# Substitutions in a minibinder directed at a CID domain-containing protein

A tyrosine stands out from one helix of the target, a CID domain-containing protein from *Caenorhabditis japonica*. Beside it runs a strip of nonpolar side chains, bordered by an aspartate and several lysines. The starting design, a 68-residue minibinder, lays three helices across this surface. All structures and binding outcomes described here are computed, not measured.

Target sequence: MLLKSAISAGTDEKRVALFYVMNDVVQKAKMKHADMLIPAFQPAVLTAVGIGRKQDKVKLVMKRCIQIFKSRNVFSPASITAMENLLGAF

Starting binder sequence: MDEYEKETLKALDKIGNPKIKKAYKKLRKLLDKLVKSLKNGDKAKKIVKEILATNFKIPILLANHPDQ

Predicted structure:
Amino acid sequence: MLLKSAISAGTDEKRVALFYVMNDVVQKAKMKHADMLIPAFQPAVLTAVGIGRKQDKVKLVMKRCIQIFKSRNVFSPASITAMENLLGAF
Amino acid sequence: MDEYEKETLKALDKIGNPKIKKAYKKLRKLLDKLVKSLKNGDKAKKIVKEILATNFKIPILLANHPDQ
């Protein structure tokens, strides 16, 4: 299998990496009480969910992160519902 | 110490793009700056805009990198 096959699979890896970056930023902001960043970041997170939901590997990563957002109240219930609706059934 | 940072760096290392890794580290520094500036509302708002702009760079760098 050539390097080109790894680059094609890397589309999933790139979207996973993007979502992990955003997850780190919002989780740290919540932990350090920089809550003003959370609503400002929501459109970027929703856009990433809309893009990544098309790929099963990315979708699984996002489901895990969104469950943590929910359990830690990182985002409002309305924001969590919007993210969950974009992903479909859990 | 920071589970999310370790996981994020692991994912970025798979991509192998030092410009993207630098942008992520900038986000971490800006977040620390935001935390220190929370009592200054105007400064905090400016830092939030910087964080959002820096975050938006990452999908662009991912799309334009030679290994895409």

Each mutant is built from the best design so far and compared with it. Residues belong to the binder unless identified as the target's.

## A to G at position 11, L to E at 27, I to L at 51

A11 rests on target A17 and Y20, L27 on target V25, and I51 on target L37 and F41. In the prediction, this mutant behaves as a severely compromised binder. No reliable pose emerges. Glycine may loosen the first helix, and glutamate may bury a charge against valine, but the three effects cannot be separated.

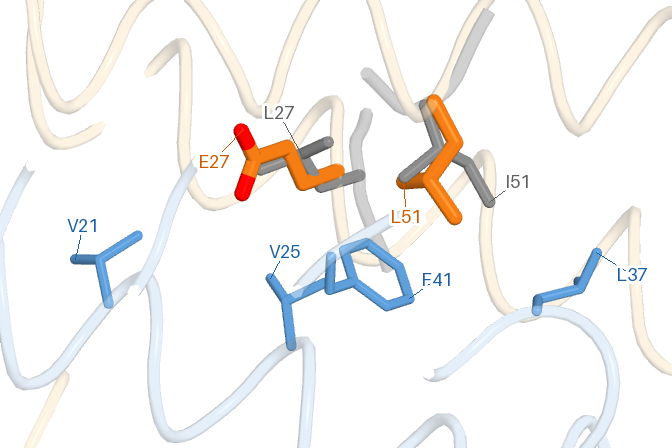
I to L at 51 and L to E at 27 near target V21, V25, L37 and F41, with old side chains gray, new ones orange and target residues blue. Each close-up shows one of several predicted models, with close polar atoms joined by dashes; a bond that most other predictions lack is treated as absent in the text.

## T to W at position 8

T8, in the first helix, touches target Y20 and V21 and hydrogen-bonds to the tyrosine's backbone. The predicted binding call is essentially no change. The pose shifts, and tryptophan spreads over target Y20, N23, D24, Q27 and I68, hydrogen-bonding to the aspartate. Contacts lost elsewhere along the helix may offset this broader coverage. Threonine stays.

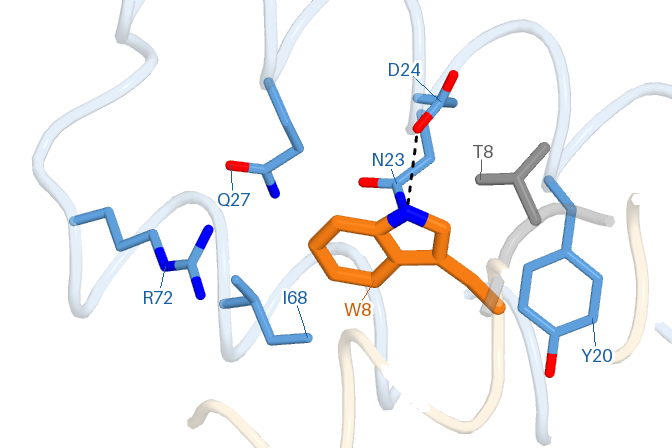
T to W at 8 near target Y20, D24, Q27 and I68, with the old binder laid onto the new pose.

## L to F at position 12, L to I at 31, A to G at 44

L12 meets target V21, L31 meets target K28 and A29, and A44 meets target M36. With these substitutions applied, one in each helix, binding is predicted to be reduced. F12 adds target A17, and I31 lies against target V25, K28 and L37, while G44 has no lasting contact. Glycine could cost both packing and helix stability, though its share is unknown.

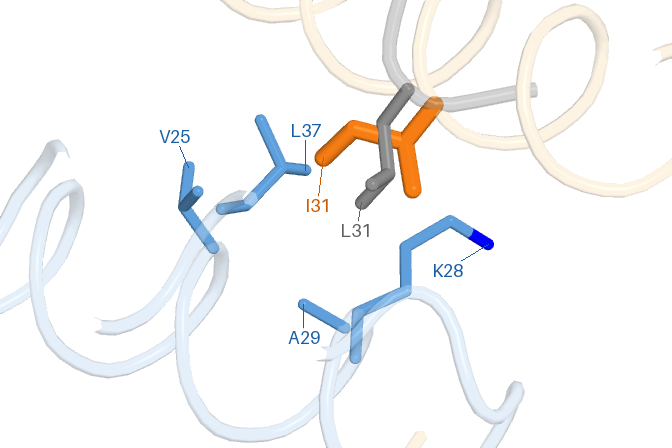
L to I at 31 among target V25, K28, A29 and L37.

## I to R at position 15

I15, at the end of the first helix, lies against target E13, K14 and A17. The model expects binding to fall sharply, and it cannot place the mutant with confidence. Isoleucine probably suits the alanine and the hydrocarbon stems of the two charged residues, whereas arginine brings a long, positive side chain close to a lysine.

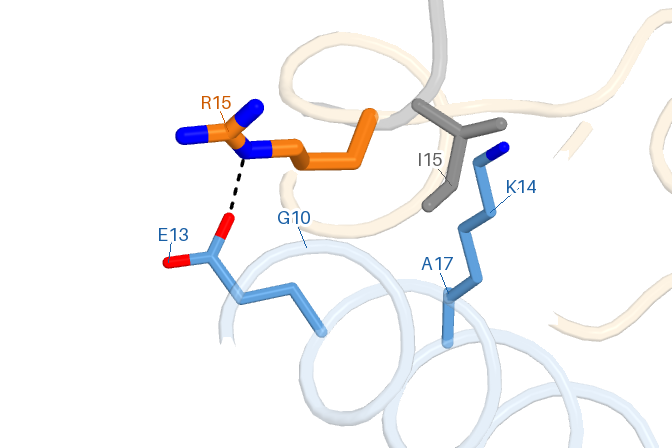
I to R at 15 beside target G10, E13, K14 and A17.

## E to Q at position 7

E7, in the first helix, leans on target Y20. Swapping in glutamine is predicted to make a stronger binder, and the substitution is carried forward. Q7 touches the same tyrosine, so the contacts do not explain the gain. One possibility is that a neutral amide is easier to shield from water than a carboxylate.

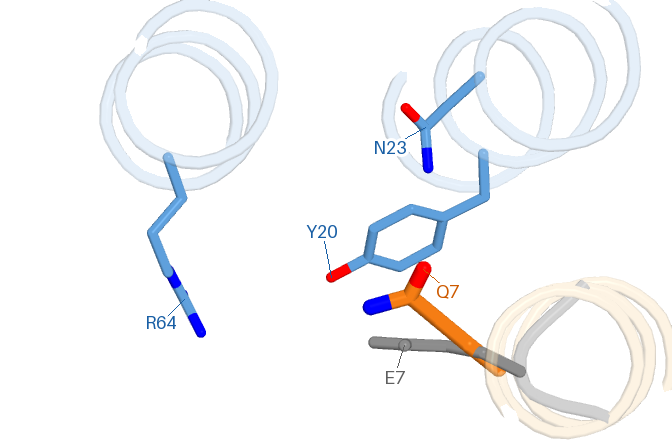
E to Q at 7 near target Y20, N23 and R64.

## L to F at position 34, V to I at 35, I to L at 47

In the second helix, L34 contacts target A34 and L37, and V35 contacts target K32. I47, in the third, has no consistent target partner. The modelled mutant behaves much like the best design so far and is not retained. F34 adds target M36, I35 adds target K28, and L47 remains uninvolved. Packing lost at L31 and I58 may balance these additions.

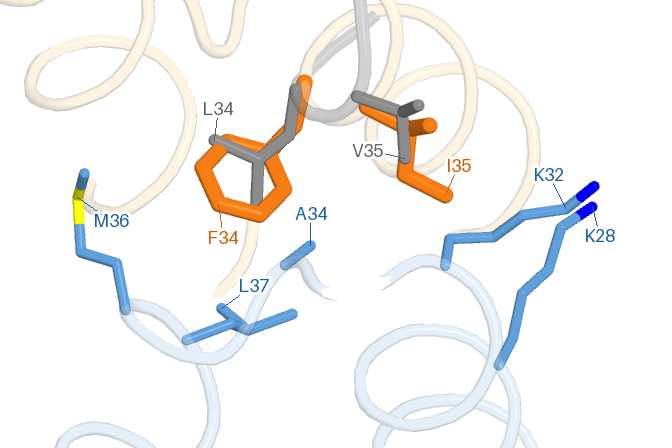
L to F at 34 and V to I at 35 with target K28, K32, A34, M36 and L37.

## L to F at position 34

Here L34, which sits on target A34 and L37, changes alone. The computed binding call is a large loss. Phenylalanine again reaches target M36, but L38, A44 and I58 each lose a contact. The ring may disturb neighboring packing, a cost that I35, L47 or both apparently offset in the preceding mutant.

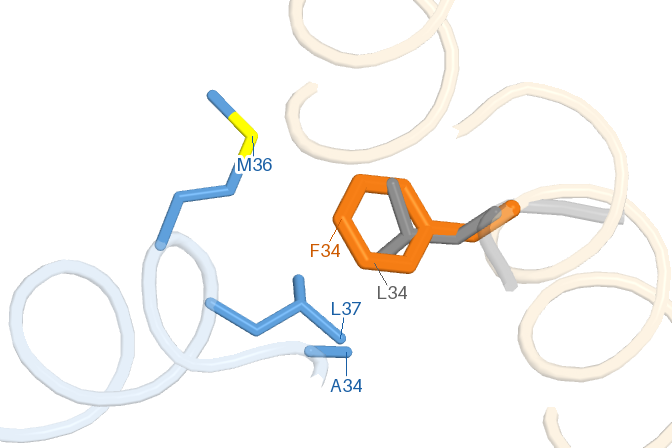
L to F at 34 against target A34, M36 and L37.

## N to F at position 55

N55, in the third helix, touches target F41. With phenylalanine in its place, predicted binding is roughly maintained. The ring reaches target L18, V21, M22, F41 and A44, while Y4 loses its hydrogen bond to target R72. Better nonpolar packing here may be paid for elsewhere, and the mutant is set aside.

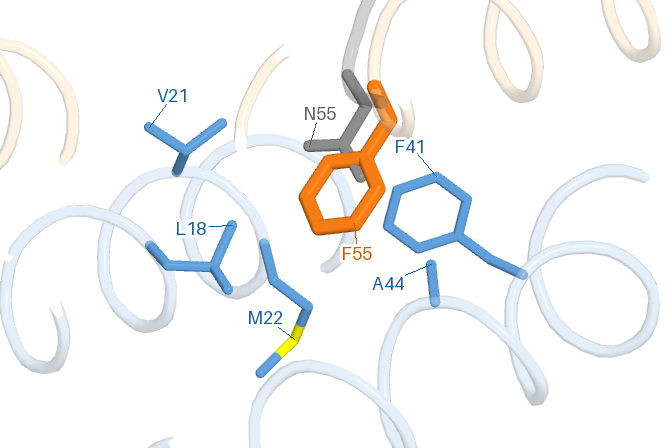
N to F at 55 among target L18, V21, M22, F41 and A44.

## V to K at position 48

V48, in the third helix, covers target M36 and L37. The model expects binding to hold. Lysine keeps only the methionine contact, perhaps using its hydrocarbon stem while its charge stays in water. Elsewhere, salt bridges form with target D24 and K14, and I58 loses packing. Valine is kept.

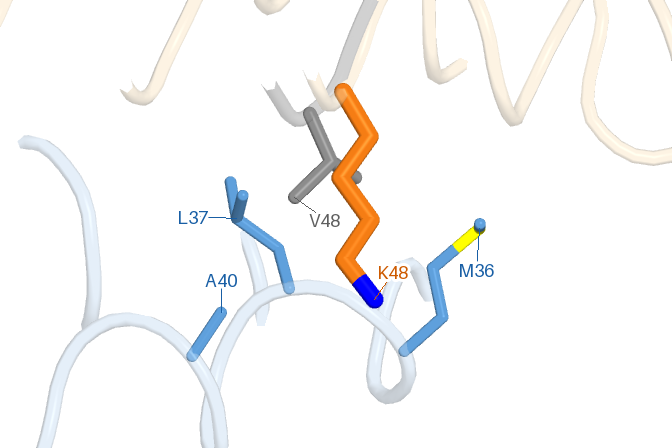
V to K at 48 near target M36, L37 and A40.

## E to V at position 5

E5, in the first helix, only grazes target D24 and K28. Swapping in valine is expected to leave a much weaker binder. V5 still brushes the aspartate, and so small a contact change does not account for the result. Valine's poorer fit to helices, or a lost long-range attraction to positive target residues, may contribute.

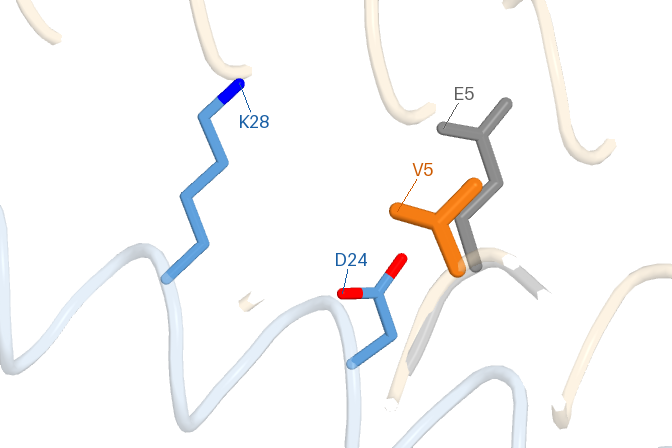
E to V at 5 near target D24 and K28.

## K to Y at position 14, L to W at 62, N to Q at 64

Binder K14 lies at the fringe of target S5 and A9, L62 rests on target K14, and N64 makes no sustained contact. This mutant is predicted to behave about as well as the best design so far, and it is not adopted. Y14 meets target E13, while Q64 stays free. W62 contacts target R15, L18, F19, A48 and I51, with a backbone hydrogen bond to the arginine. Losses at I58 and P59 may cancel any benefit.

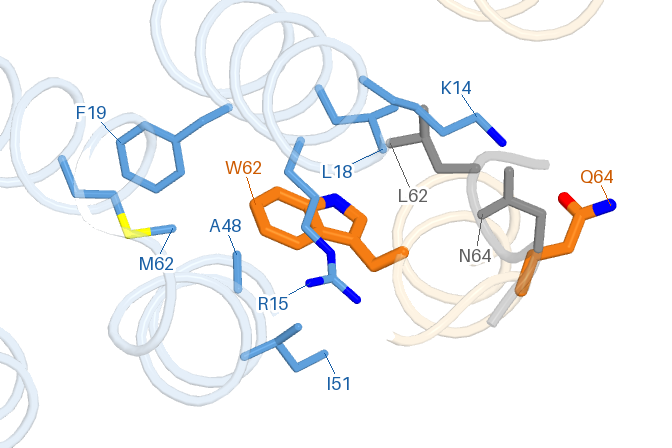
L to W at 62 and N to Q at 64 near target R15, L18 and F19, with the old binder laid onto the new pose.

## T to V at position 8, G to N at 16, Y to E at 24

T8 hydrogen-bonds to the backbone of target Y20, Y24 hydrogen-bonds to target D24, and both touch target V21. G16, in a loop, skims target A6. The predicted call is a large loss of binding, with no dependable pose. Valine lacks threonine's hydroxyl, glutamate may repel the aspartate, and the loop may need glycine's flexibility. Any of these could be responsible.

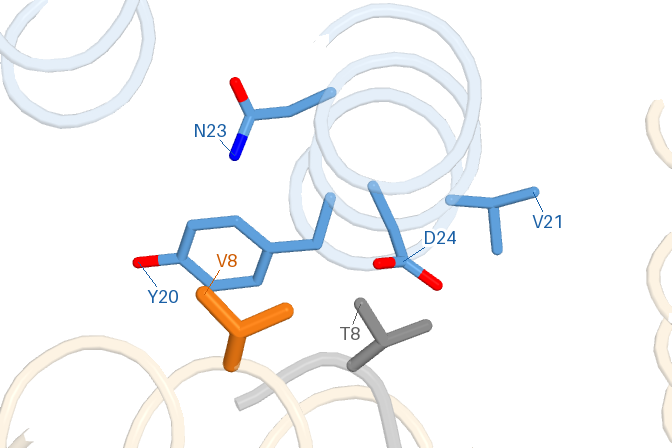
T to V at 8 near target Y20, V21, N23 and D24, with the mutant laid onto the earlier design's pose.

## N to F at position 55, P to A at 59, L to A at 62

Along the third helix, N55 touches target F41, P59 touches target L18, and L62 touches target K14. With all three replaced, predicted binding is enhanced, and the set is carried forward alongside Q7.

F55 now sits among target L3, V21, M22 and F41, and neighboring F56 also reaches target L3. A59 keeps the contact with target L18, and A62 makes a backbone hydrogen bond to target K14. Since F55 alone gives no clear gain, one or both alanines seem necessary. Removing proline may regularize the helix and help seat the ring.

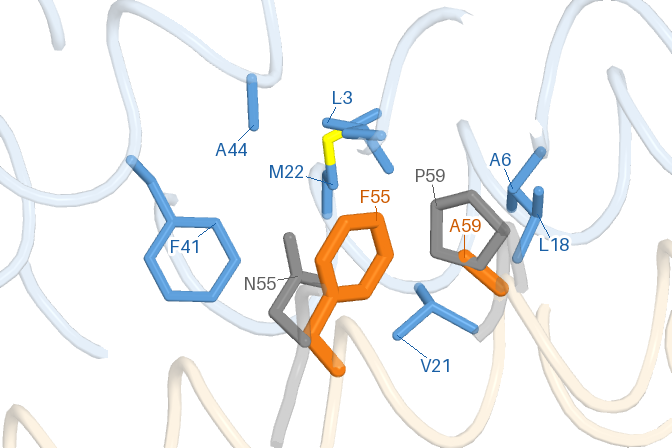
N to F at 55 and P to A at 59 with target L3, L18, V21, M22 and F41.

## Y to F at position 4, A to L at 62, H to Y at 65

Y4 lies on target D24 and Q27 and hydrogen-bonds to target R72. A62 and the loop residue H65 each make a backbone hydrogen bond to target K14, which H65 also rests against. The model expects binding to fall steeply. F4 adds target I68 but lacks the hydroxyl for the arginine. Both backbone bonds survive, and L62 presses on target K14 and L18. The missing hydroxyl may matter, but this mutant does not isolate it.

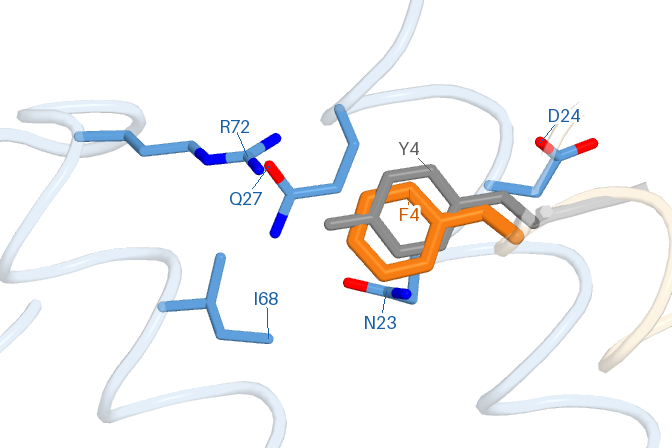
Y to F at 4 near target D24, Q27, I68 and R72.

## A to L at position 62

A62, with its backbone bond to target K14, now changes alone. Restoring leucine is predicted to leave a far weaker binder, so this substitution could suffice to explain the preceding result. The bond persists and leucine adds packing on target K14 and L18, leaving no obvious cause in the contacts. Because tryptophan is tolerated in an earlier combination, the preference for alanine probably depends on how the helix sits with F55 and A59.

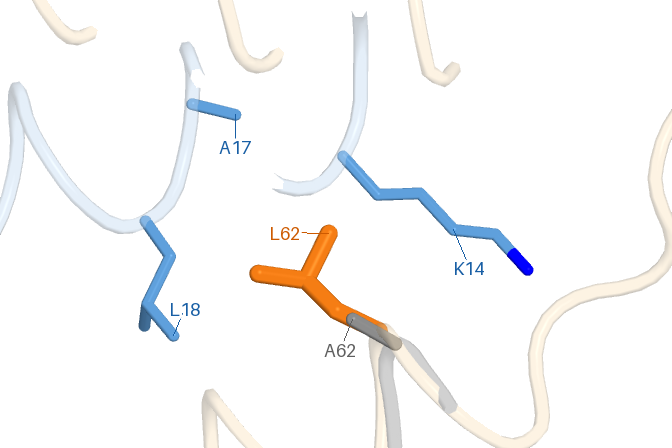
A to L at 62 beside target K14, A17 and L18.

## E to M at position 5, L to E at 34, I to F at 51

E5 just reaches target D24, L34 rests on target A34 and L37, and I51 on target L37 and F41. In the model, this mutant behaves as a badly compromised binder. The pose moves, M5 and E34 have no stable partners, and F51 meets target V21 instead. A charge facing a nonpolar patch and an oversized ring are both plausible causes.

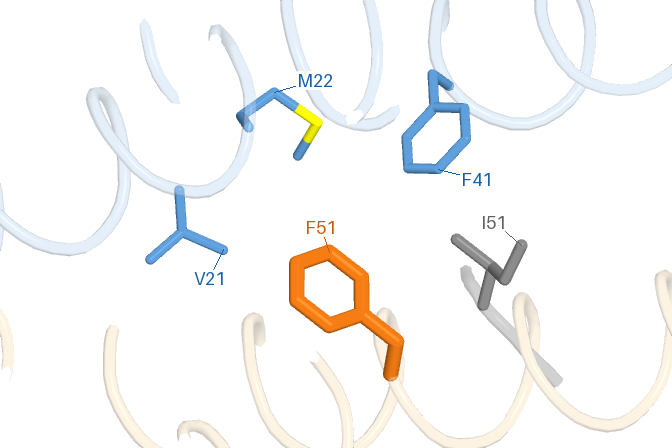
I to F at 51 near target V21, M22 and F41, with the old binder laid onto the new pose.

## The resulting design and what the target favors

The best design overall carries E to Q at position 7, N to F at 55, P to A at 59 and L to A at 62. It is predicted to bind far better than the starting design, and its interface is modelled with confidence.

Final binder sequence: MDEYEKQTLKALDKIGNPKIKKAYKKLRKLLDKLVKSLKNGDKAKKIVKEILATFFKIAILAANHPDQ

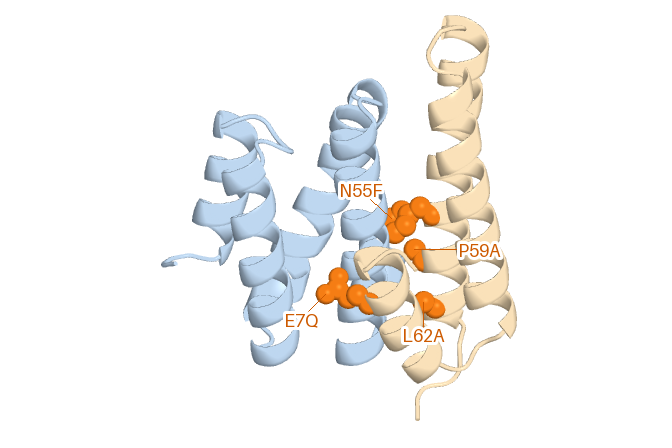
The final complex, with the target pale blue, the binder pale orange and side chains that differ from the start as orange spheres.

The predictions favor a nonpolar face, with A11, L12 and I15 along the target helix bearing Y20, L27 and L31 on target V25, and L34, I51 and L52 around target L37 and F41. They favor F55 in combination with A59 and A62, and neutral glutamine over glutamate at position 7. Polar contacts complete the modelled interface: Y4 with target R72, T8 with the backbone of target Y20, Y24 and R28 with target D24, and D32 and D67 with target K28 and K14, respectively.

The predictions disfavor arginine at 15, valine at 5, phenylalanine alone at 34, and leucine at 62 once F55 and A59 are present. Acidic residues at 24, 27 and 34 also look unfavorable, though only combined substitutions support this. Larger side chains often touch more of this target without improving predicted binding, so each is best judged together with its neighbors.